Designing a minibinder for the ATP synthase epsilon chain

The target is the ATP synthase epsilon chain from Butyrivibrio.

Target sequence: MSDARVATFGLQVISVNGMFYDDRAEEIILPLDDGELAILAGHEEMILALNDGVIKIKKPGGEWIYGVVSLGSVQVANNRCIVIVNTVERPEDIDKRRAQEAYEFAMEHLQQKQSIKEFKKSQAGLARALTRLKAASKYSD

Starting binder sequence: GLGTYEFRVEAGQVRPPTVAYRDADGRIILTIVIFVQPDDPDDPDIYMVTVFVRRRNADGTDTIFRYRERMRDEDILRIDVDRYLQ

Predicted complex (target, then binder):
């Protein structure tokens, strides 16, 4: 019989506002353009573009935690993974009522006449609001 | 040295600009990630630009520098990459 000890890697998840996670991890699952990607210990060196969505971190011992992220960058090297995003928050910290209000405001704003720049900002705001709502509903309970 | 990285500030959605610098063995020694966000509700051409620079240290750890600069649409952000390699 072989016992498999779960290997770990160093993981930092950093936003403009500070450190979200700075510890060992068994796994991180990342939202990418073409689906999800899992990073495990010993992964080869790479740089990836991160999409809006949910990162999923498996802590040593197997507990999963979740982070709702904006667009960002991921670097894997030397058995370390560094995730840099504009924003990250725990789903359980999302105020669902405020997230719903932000979504409704973004939808209303998109219905108004806008410049191309204003339209792009409104679309980005809507995408973020939807991501936060879905994550709060799915992962916070 | 590695010189200067230049980035033109532009409105947009898309993914933040990311560039990596590598040593002769292909190992990443420095990474730059740039975020551009609206910063003035009365002037849509003004942005806050946040720059992260990650440097791999000789001991295998990383140092992450962060700074912000208020810029206008189409301004050129210049980053002296060699400054971070010391």
């Amino acid at each position: 019989m072989s016992d498999a000890r779960v290997a770990t890697f160093g993981l930092q998840v950093i936003s403009v506002n500070g450190m979200f996670y700075d510890d060992r991890a068994e796994e991180i699952i990342l939202p990418l353009d073409d689906g999800e990607l899992a990073i495990l210990a010993g992964h080869e060196e790479m740089i990836l573009a991160l999409n809006d969505g949910v990162i999923k971190i498996k802590k040593p011992g197997g507990e999963w935690i979740y982070g709702v992220v904006s667009l960002g960058s991921v670097q894997v090297a030397n058995n370390r993974c560094i995730v840099i995003v504009n924003t990250v928050e725990r789903p359980e910290d999302i105020d669902k009522r405020r997230a719903q209000e932000a979504y409704e405001f973004a939808m209303e704003h998109l219905q108004q006449k806008q410049s191309i720049k204003e339209f792009k900002k409104s679309q980005a705001g809507l995408a973020r609001a939807l991501t936060r709502l879905k994550a709060a509903s799915k992962y916070s309970d | 040295g590695l010189g200067t990285y230049e980035f033109r500030v532009e409105a947009g959605q898309v993914r933040p600009p990311t560039v990596a610098y590598r040593d002769a063995d292909g190992r990443i020694i420095l990474t730059i990630v740039i975020f551009v966000q609206p910063d003035d509700p009365d002037d849509p051409d003004i942005y806050m630009v946040t720059v992260f620079v990650r440097r791999r240290n000789a001991d295998g750890t990383d140092t992450i520098f962060r700074y912000r600069e208020r810029m206008r649409d189409e301004d050129i952000l210049r980053i002296d990459v060699d400054r971070y390699l010391q």

Every structure and outcome here is a model's prediction rather than something measured in an experiment.

What happens if we begin by changing the binder's D to A at position 73? The design ranks worse, so the starting sequence remains the current lead. D73, in a loop, forms a salt bridge with target K117, which uncharged alanine cannot do. The binder shifts, and its A11 also loses contact with K117, suggesting that the charge pair anchors this region.

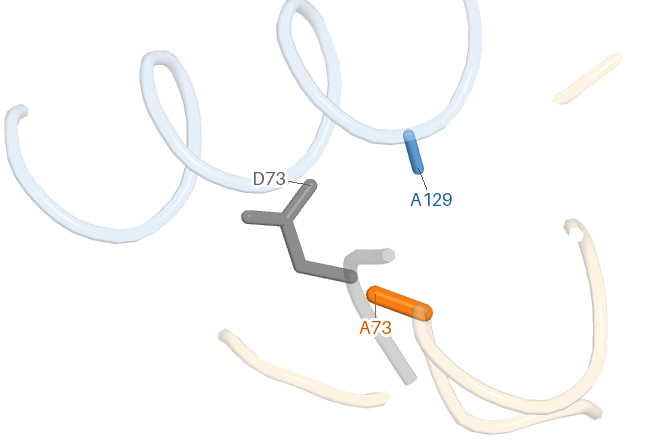
D to A at position 73, with the old binder laid onto the new pose, the old side chain gray, the new one orange and target A129 blue. Only one of the repeated predictions is pictured each time, with dashes for its possible hydrogen bonds; some don't hold up in repeat predictions, and the text doesn't count them.

How about Y to F at position 67, in the fifth strand? It is predicted to be harmless but brings no gain, and is not kept. Neither ring makes a lasting contact with the target, so the missing hydroxyl probably matters little.

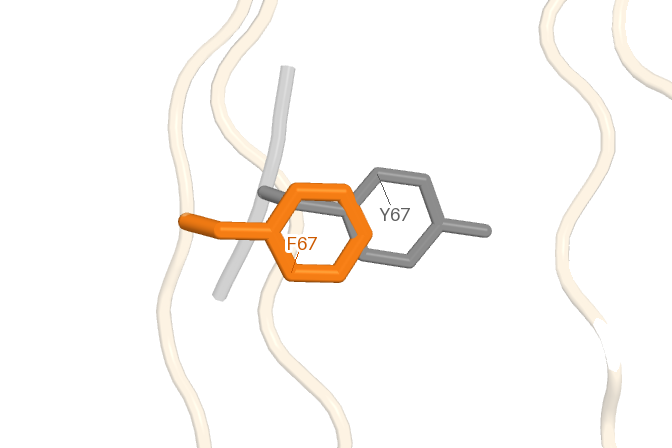
Y to F at position 67, with no target residue near enough to draw.

What if we combine I to L at position 28, F to W at 52 and R to K at 66? Computed binding goes down, and the changes are dropped. Binder I28 lies against target E45, I47 and Q75, F52 covers target I14, V16 and I84, and R66 grazes target V16. The variant cannot be placed reliably. Tryptophan may crowd that hydrophobic patch, but no single change can be blamed.

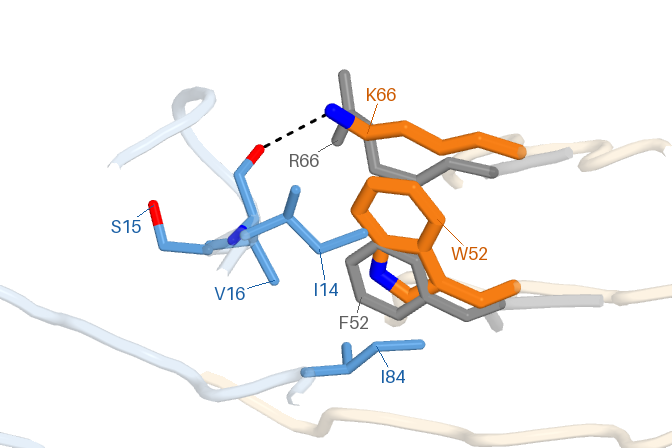
F to W at 52 and R to K at 66, beside target I14, S15, V16 and I84.

What would you expect from R to I at position 15, D to W at 45 and I to W at 64? The design ranks far worse and is discarded. Two binder loop residues give up charges that formed salt bridges, R15 with target D33 and D45 with target K117. A bulky ring also replaces I64, which sat against target I14 and I82. Either effect could hurt, but the new pose is too uncertain to tell.

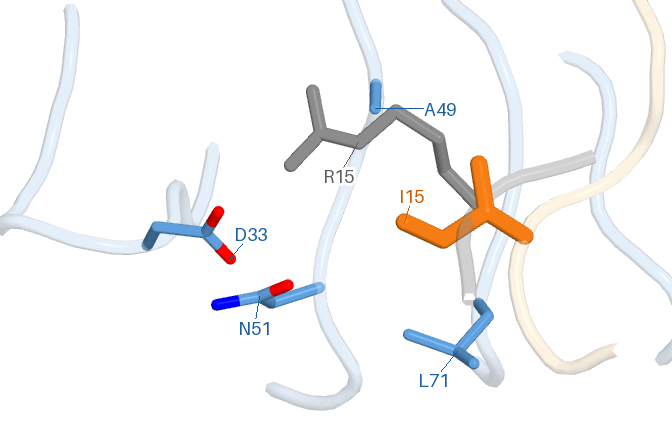
R to I at position 15, near target D33, A49, N51 and L71.

How does the binder fare with G to H at position 26, F to Q at 52 and G to S at 60? The modelled interaction gets weaker, and the current lead stands. Positions 26 and 60 stay at the fringe. In the fourth strand, Q52 trades hydrophobic packing for a hydrogen bond to the backbone of target S15, plausibly a poor exchange. The binder also moves, losing its R15 salt bridge and the contact of P16 with target L71 and G72.

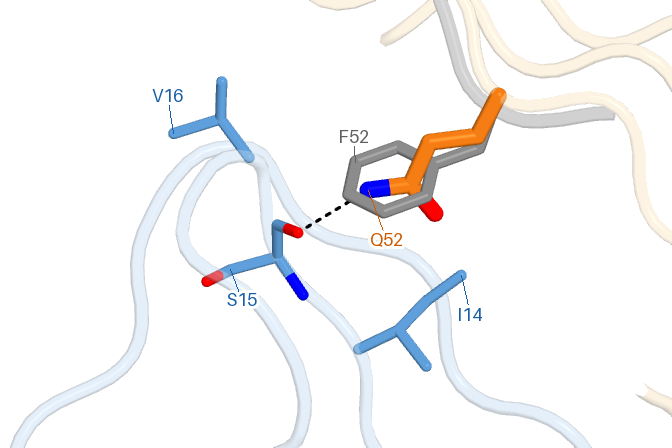
F to Q at position 52, with the old binder laid onto the new pose, near target I14, S15 and V16.

And A to V at position 11, F to H at 35 and F to S at 52? This set is predicted to be very harmful and is left behind. Binder F35, in the third strand, rests on target G72, I84, V85 and N86, sharing I84 with F52. No dependable pose emerges. Making both phenylalanines polar probably strips the hydrophobic centre, though the valine may contribute.

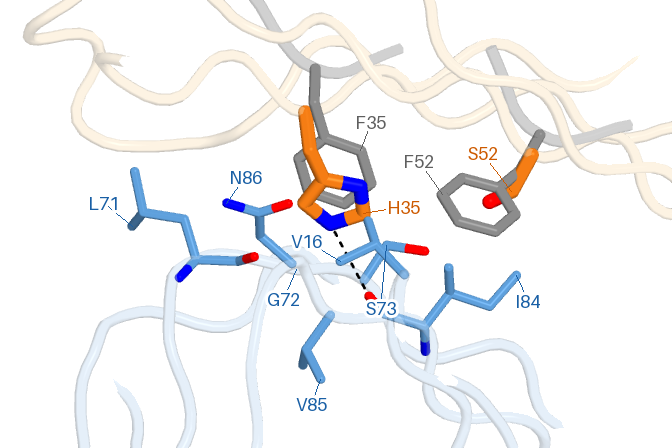
F to H at 35 and F to S at 52, with target residues including V16, I84, V85 and N86.

What does I to E at position 28 do alone? Computed binding is about unchanged, and isoleucine stays. The glutamate loses contact with target E45, but still leans on I47 and hydrogen bonds to Q75. This loop site seems able to exchange some packing for a polar contact.

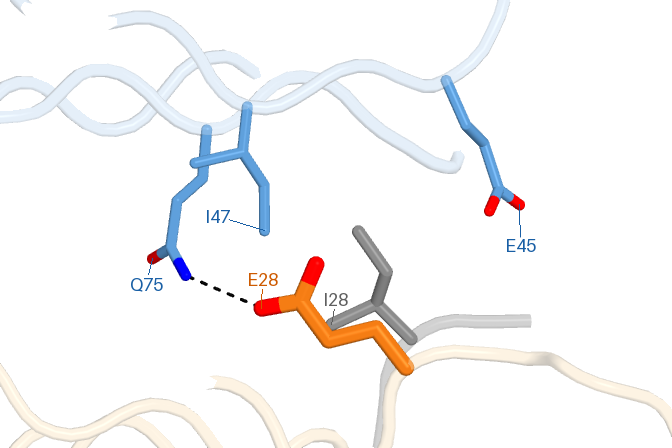
I to E at position 28, beside target E45, I47 and Q75.

What about D to W at position 73? It is expected to hurt, so aspartate stays. Tryptophan still touches target K117 but cannot form the salt bridge. Since a small and a large neutral residue both fall short, the negative charge is probably what counts.

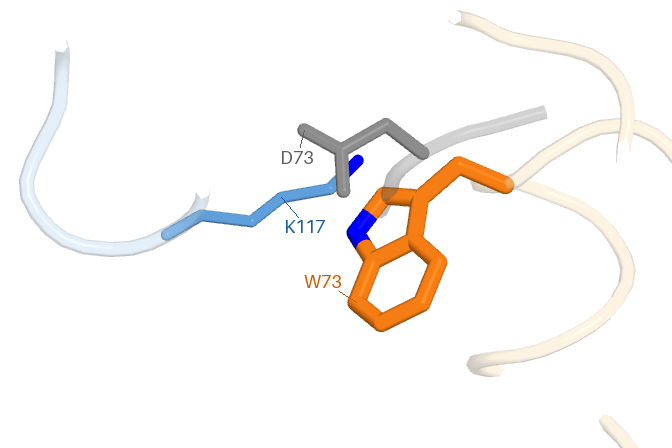
D to W at position 73, with the old binder laid onto the new pose, beside target K117.

Where do G to D at position 12, V to I at 33 and G to E at 60 take us? Computed binding goes up, and this becomes the current lead. Loop residue D12 reaches target K120, where glycine had no lasting partner. I33 keeps valine's contacts with target S73 and I84, using a larger hydrophobic side chain. E60, in the fifth strand, hydrogen bonds to target N78 and makes a backbone hydrogen bond to R80. Each could help, but this round does not separate them.

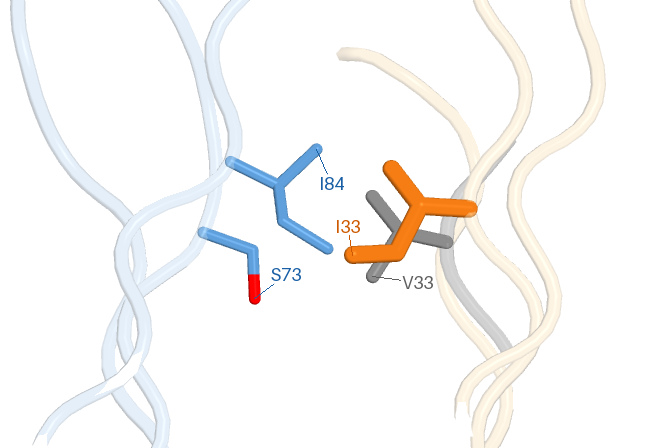
V to I at position 33, against target S73 and I84.

From there, what follows from I to Y at position 28, D to R at 62 and I to F at 64? The modelled interaction gets much weaker, and none is kept. Y28 contacts target I47 instead of Q75, F64 retains target I14 and I82, and R62 lets go of I82. Hydrogen bonds from binder R54 to target Q75 and binder E60 to target N78 also vanish. Repulsion between R62 and target R80 is one possible cause.

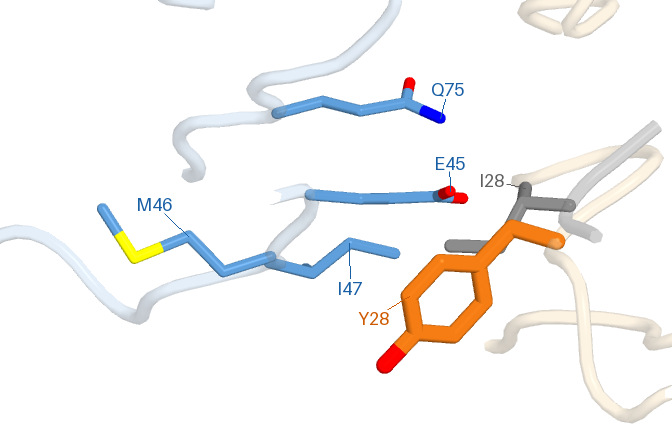
I to Y at position 28, near target E45, M46, I47 and Q75.

What happens with Q to N at position 37, in the third strand? The design ranks better and becomes the current lead. The shorter amide keeps its hydrogen bond to target N86 without pressing against it. Binder I33 gains contact with target G72, and E60 a backbone hydrogen bond to target N78, while R15 and I28 lose packing against target A49 and Q75 respectively. Perhaps the shorter reach lets the sheet settle more comfortably.

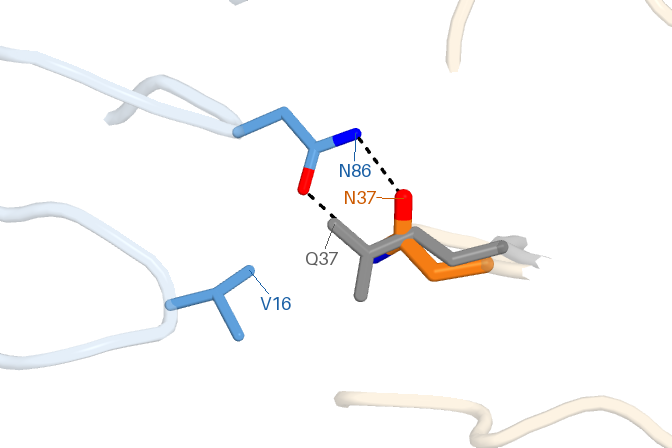
Q to N at position 37, with target V16 and N86.

How does R to G at position 15 compare? It is predicted to be harmful, and arginine is retained. By now R15 hydrogen bonds to the backbone of target L50 and lies along L71, whereas glycine only brushes L71. Binder I33 also loses target G72, and E60 a hydrogen bond to target N78, so the long side chain may steady the wider interface.

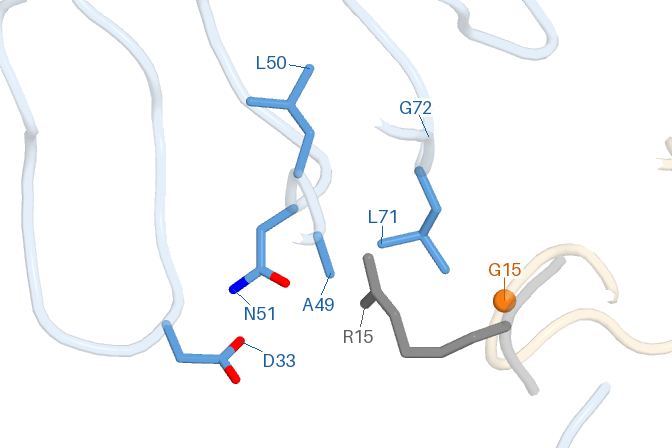
R to G at position 15, with target residues including D33, L50 and L71.

What of F to V at position 7, E to G at 60 and D to N at 80? Computed binding goes down, leaving the current lead in place. G60 keeps the backbone hydrogen bond to target N78 but loses the side-chain one. Binder positions 7 and 80, both in strands, have no lasting target partner before or after, so contacts cannot reveal their share.

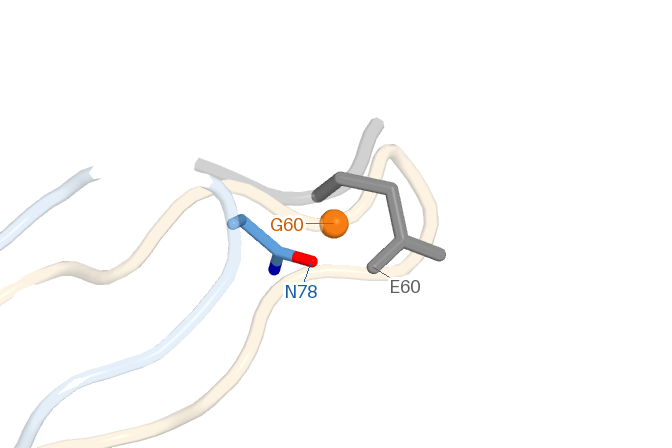
E to G at position 60, beside target N78.

What comes of T to Y at position 31, F to R at 35 and R to H at 54? The design ranks far worse and is set aside. In the current lead, strand residues T31 and R54 both touch target Q75, the arginine adding a hydrogen bond, while F35 covers target V16, I84, V85 and N86. The variant finds no reliable position. A charge on that largely hydrophobic surface is a likely problem, though the changes around Q75 could matter too.

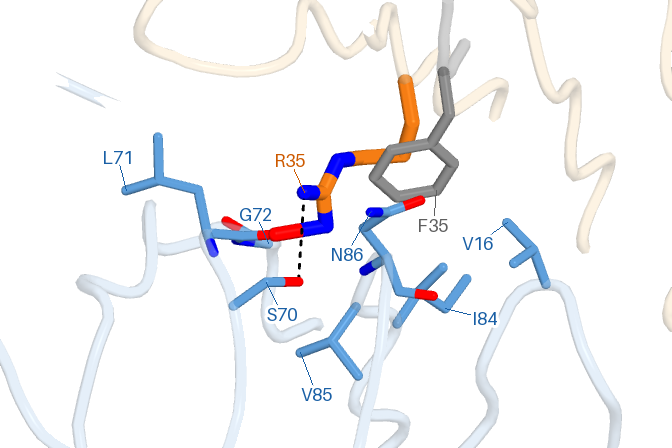
F to R at position 35, with target residues including V16, I84, V85 and N86.

And if E to G at position 60 and D to N at 80 come with V to L at 81? The design ranks about the same and is not adopted. The side-chain hydrogen bond to target N78 goes again, and neither binder N80 nor helix residue L81 makes a lasting target contact. That bond therefore looks dispensable. The earlier loss with this pair may have come from replacing binder F7, perhaps by disturbing the fold, although L81 could be compensating here.

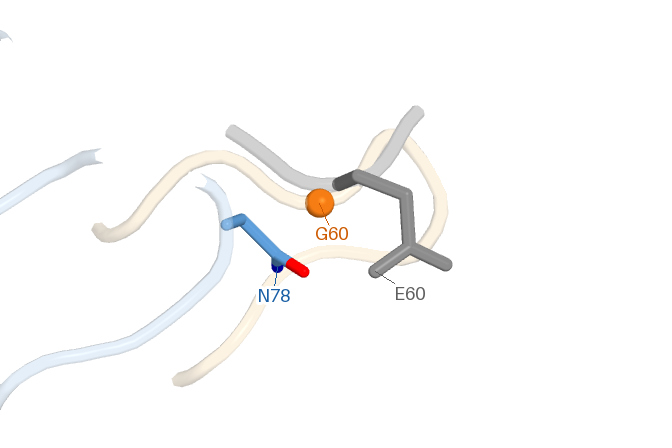
E to G at position 60, with target N78 alongside.

How do P to T at position 16, E to I at 60 and R to Y at 66 turn out? The modelled interaction gets weaker, and the changes are dropped. Binder T16 only skims target L71 and G72, where proline sat against L71, and I60 loses both hydrogen bonds to target N78. Y66 preserves arginine's bond to the backbone of target V16. Binder R15 and I33 also lose target L50 and G72 respectively, so the rigid proline may help hold its neighbourhood in place.

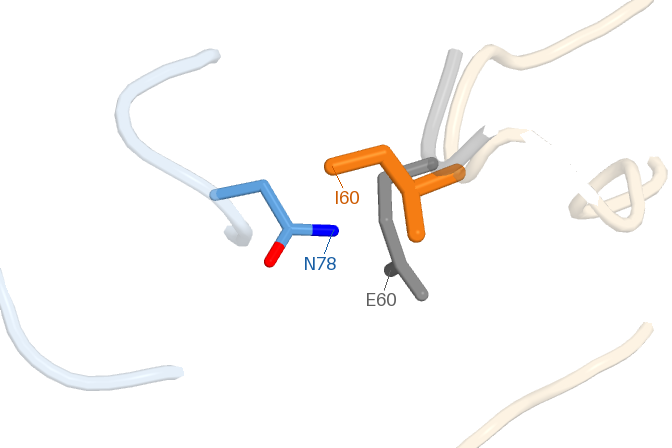
E to I at position 60, near target N78.

The best design overall carries G to D at 12, V to I at 33, Q to N at 37 and G to E at 60. It ranks far better than the start, and its interface is predicted with confidence.

Final binder sequence: GLGTYEFRVEADQVRPPTVAYRDADGRIILTIIIFVNPDDPDDPDIYMVTVFVRRRNADETDTIFRYRERMRDEDILRIDVDRYLQ

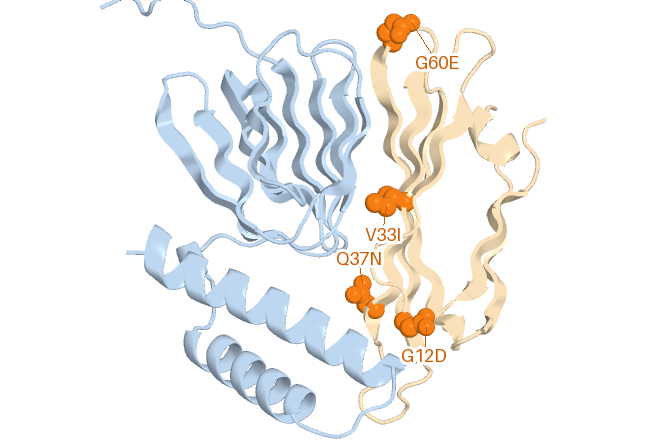
The whole final complex, with the target pale blue, the binder pale orange and the side chains that differ from the start as orange spheres.

So what does this target want from a binder? The predictions favor a hydrophobic sheet face, with binder I33, F35, F52 and I64 covering target I14, V16, I82 and I84. Around it, they favor an acid at binder position 73 for target K117, an arginine at 15 to reach target L50 and L71, and the short amide of asparagine at 37 for target N86. Binder R54 and D62, paired with target Q75 and R80, look worth keeping, as do binder D12, P16 and E60, though none was changed alone. Position 28 accepts either isoleucine or glutamate.

The predictions argue against removing the charge at binder position 73 or the side chain at 15. Less directly, since these changes came in combinations, they also disfavor polar or charged residues at 35 and 52, larger rings at 52, aromatic residues at 64 and a positive charge at 62.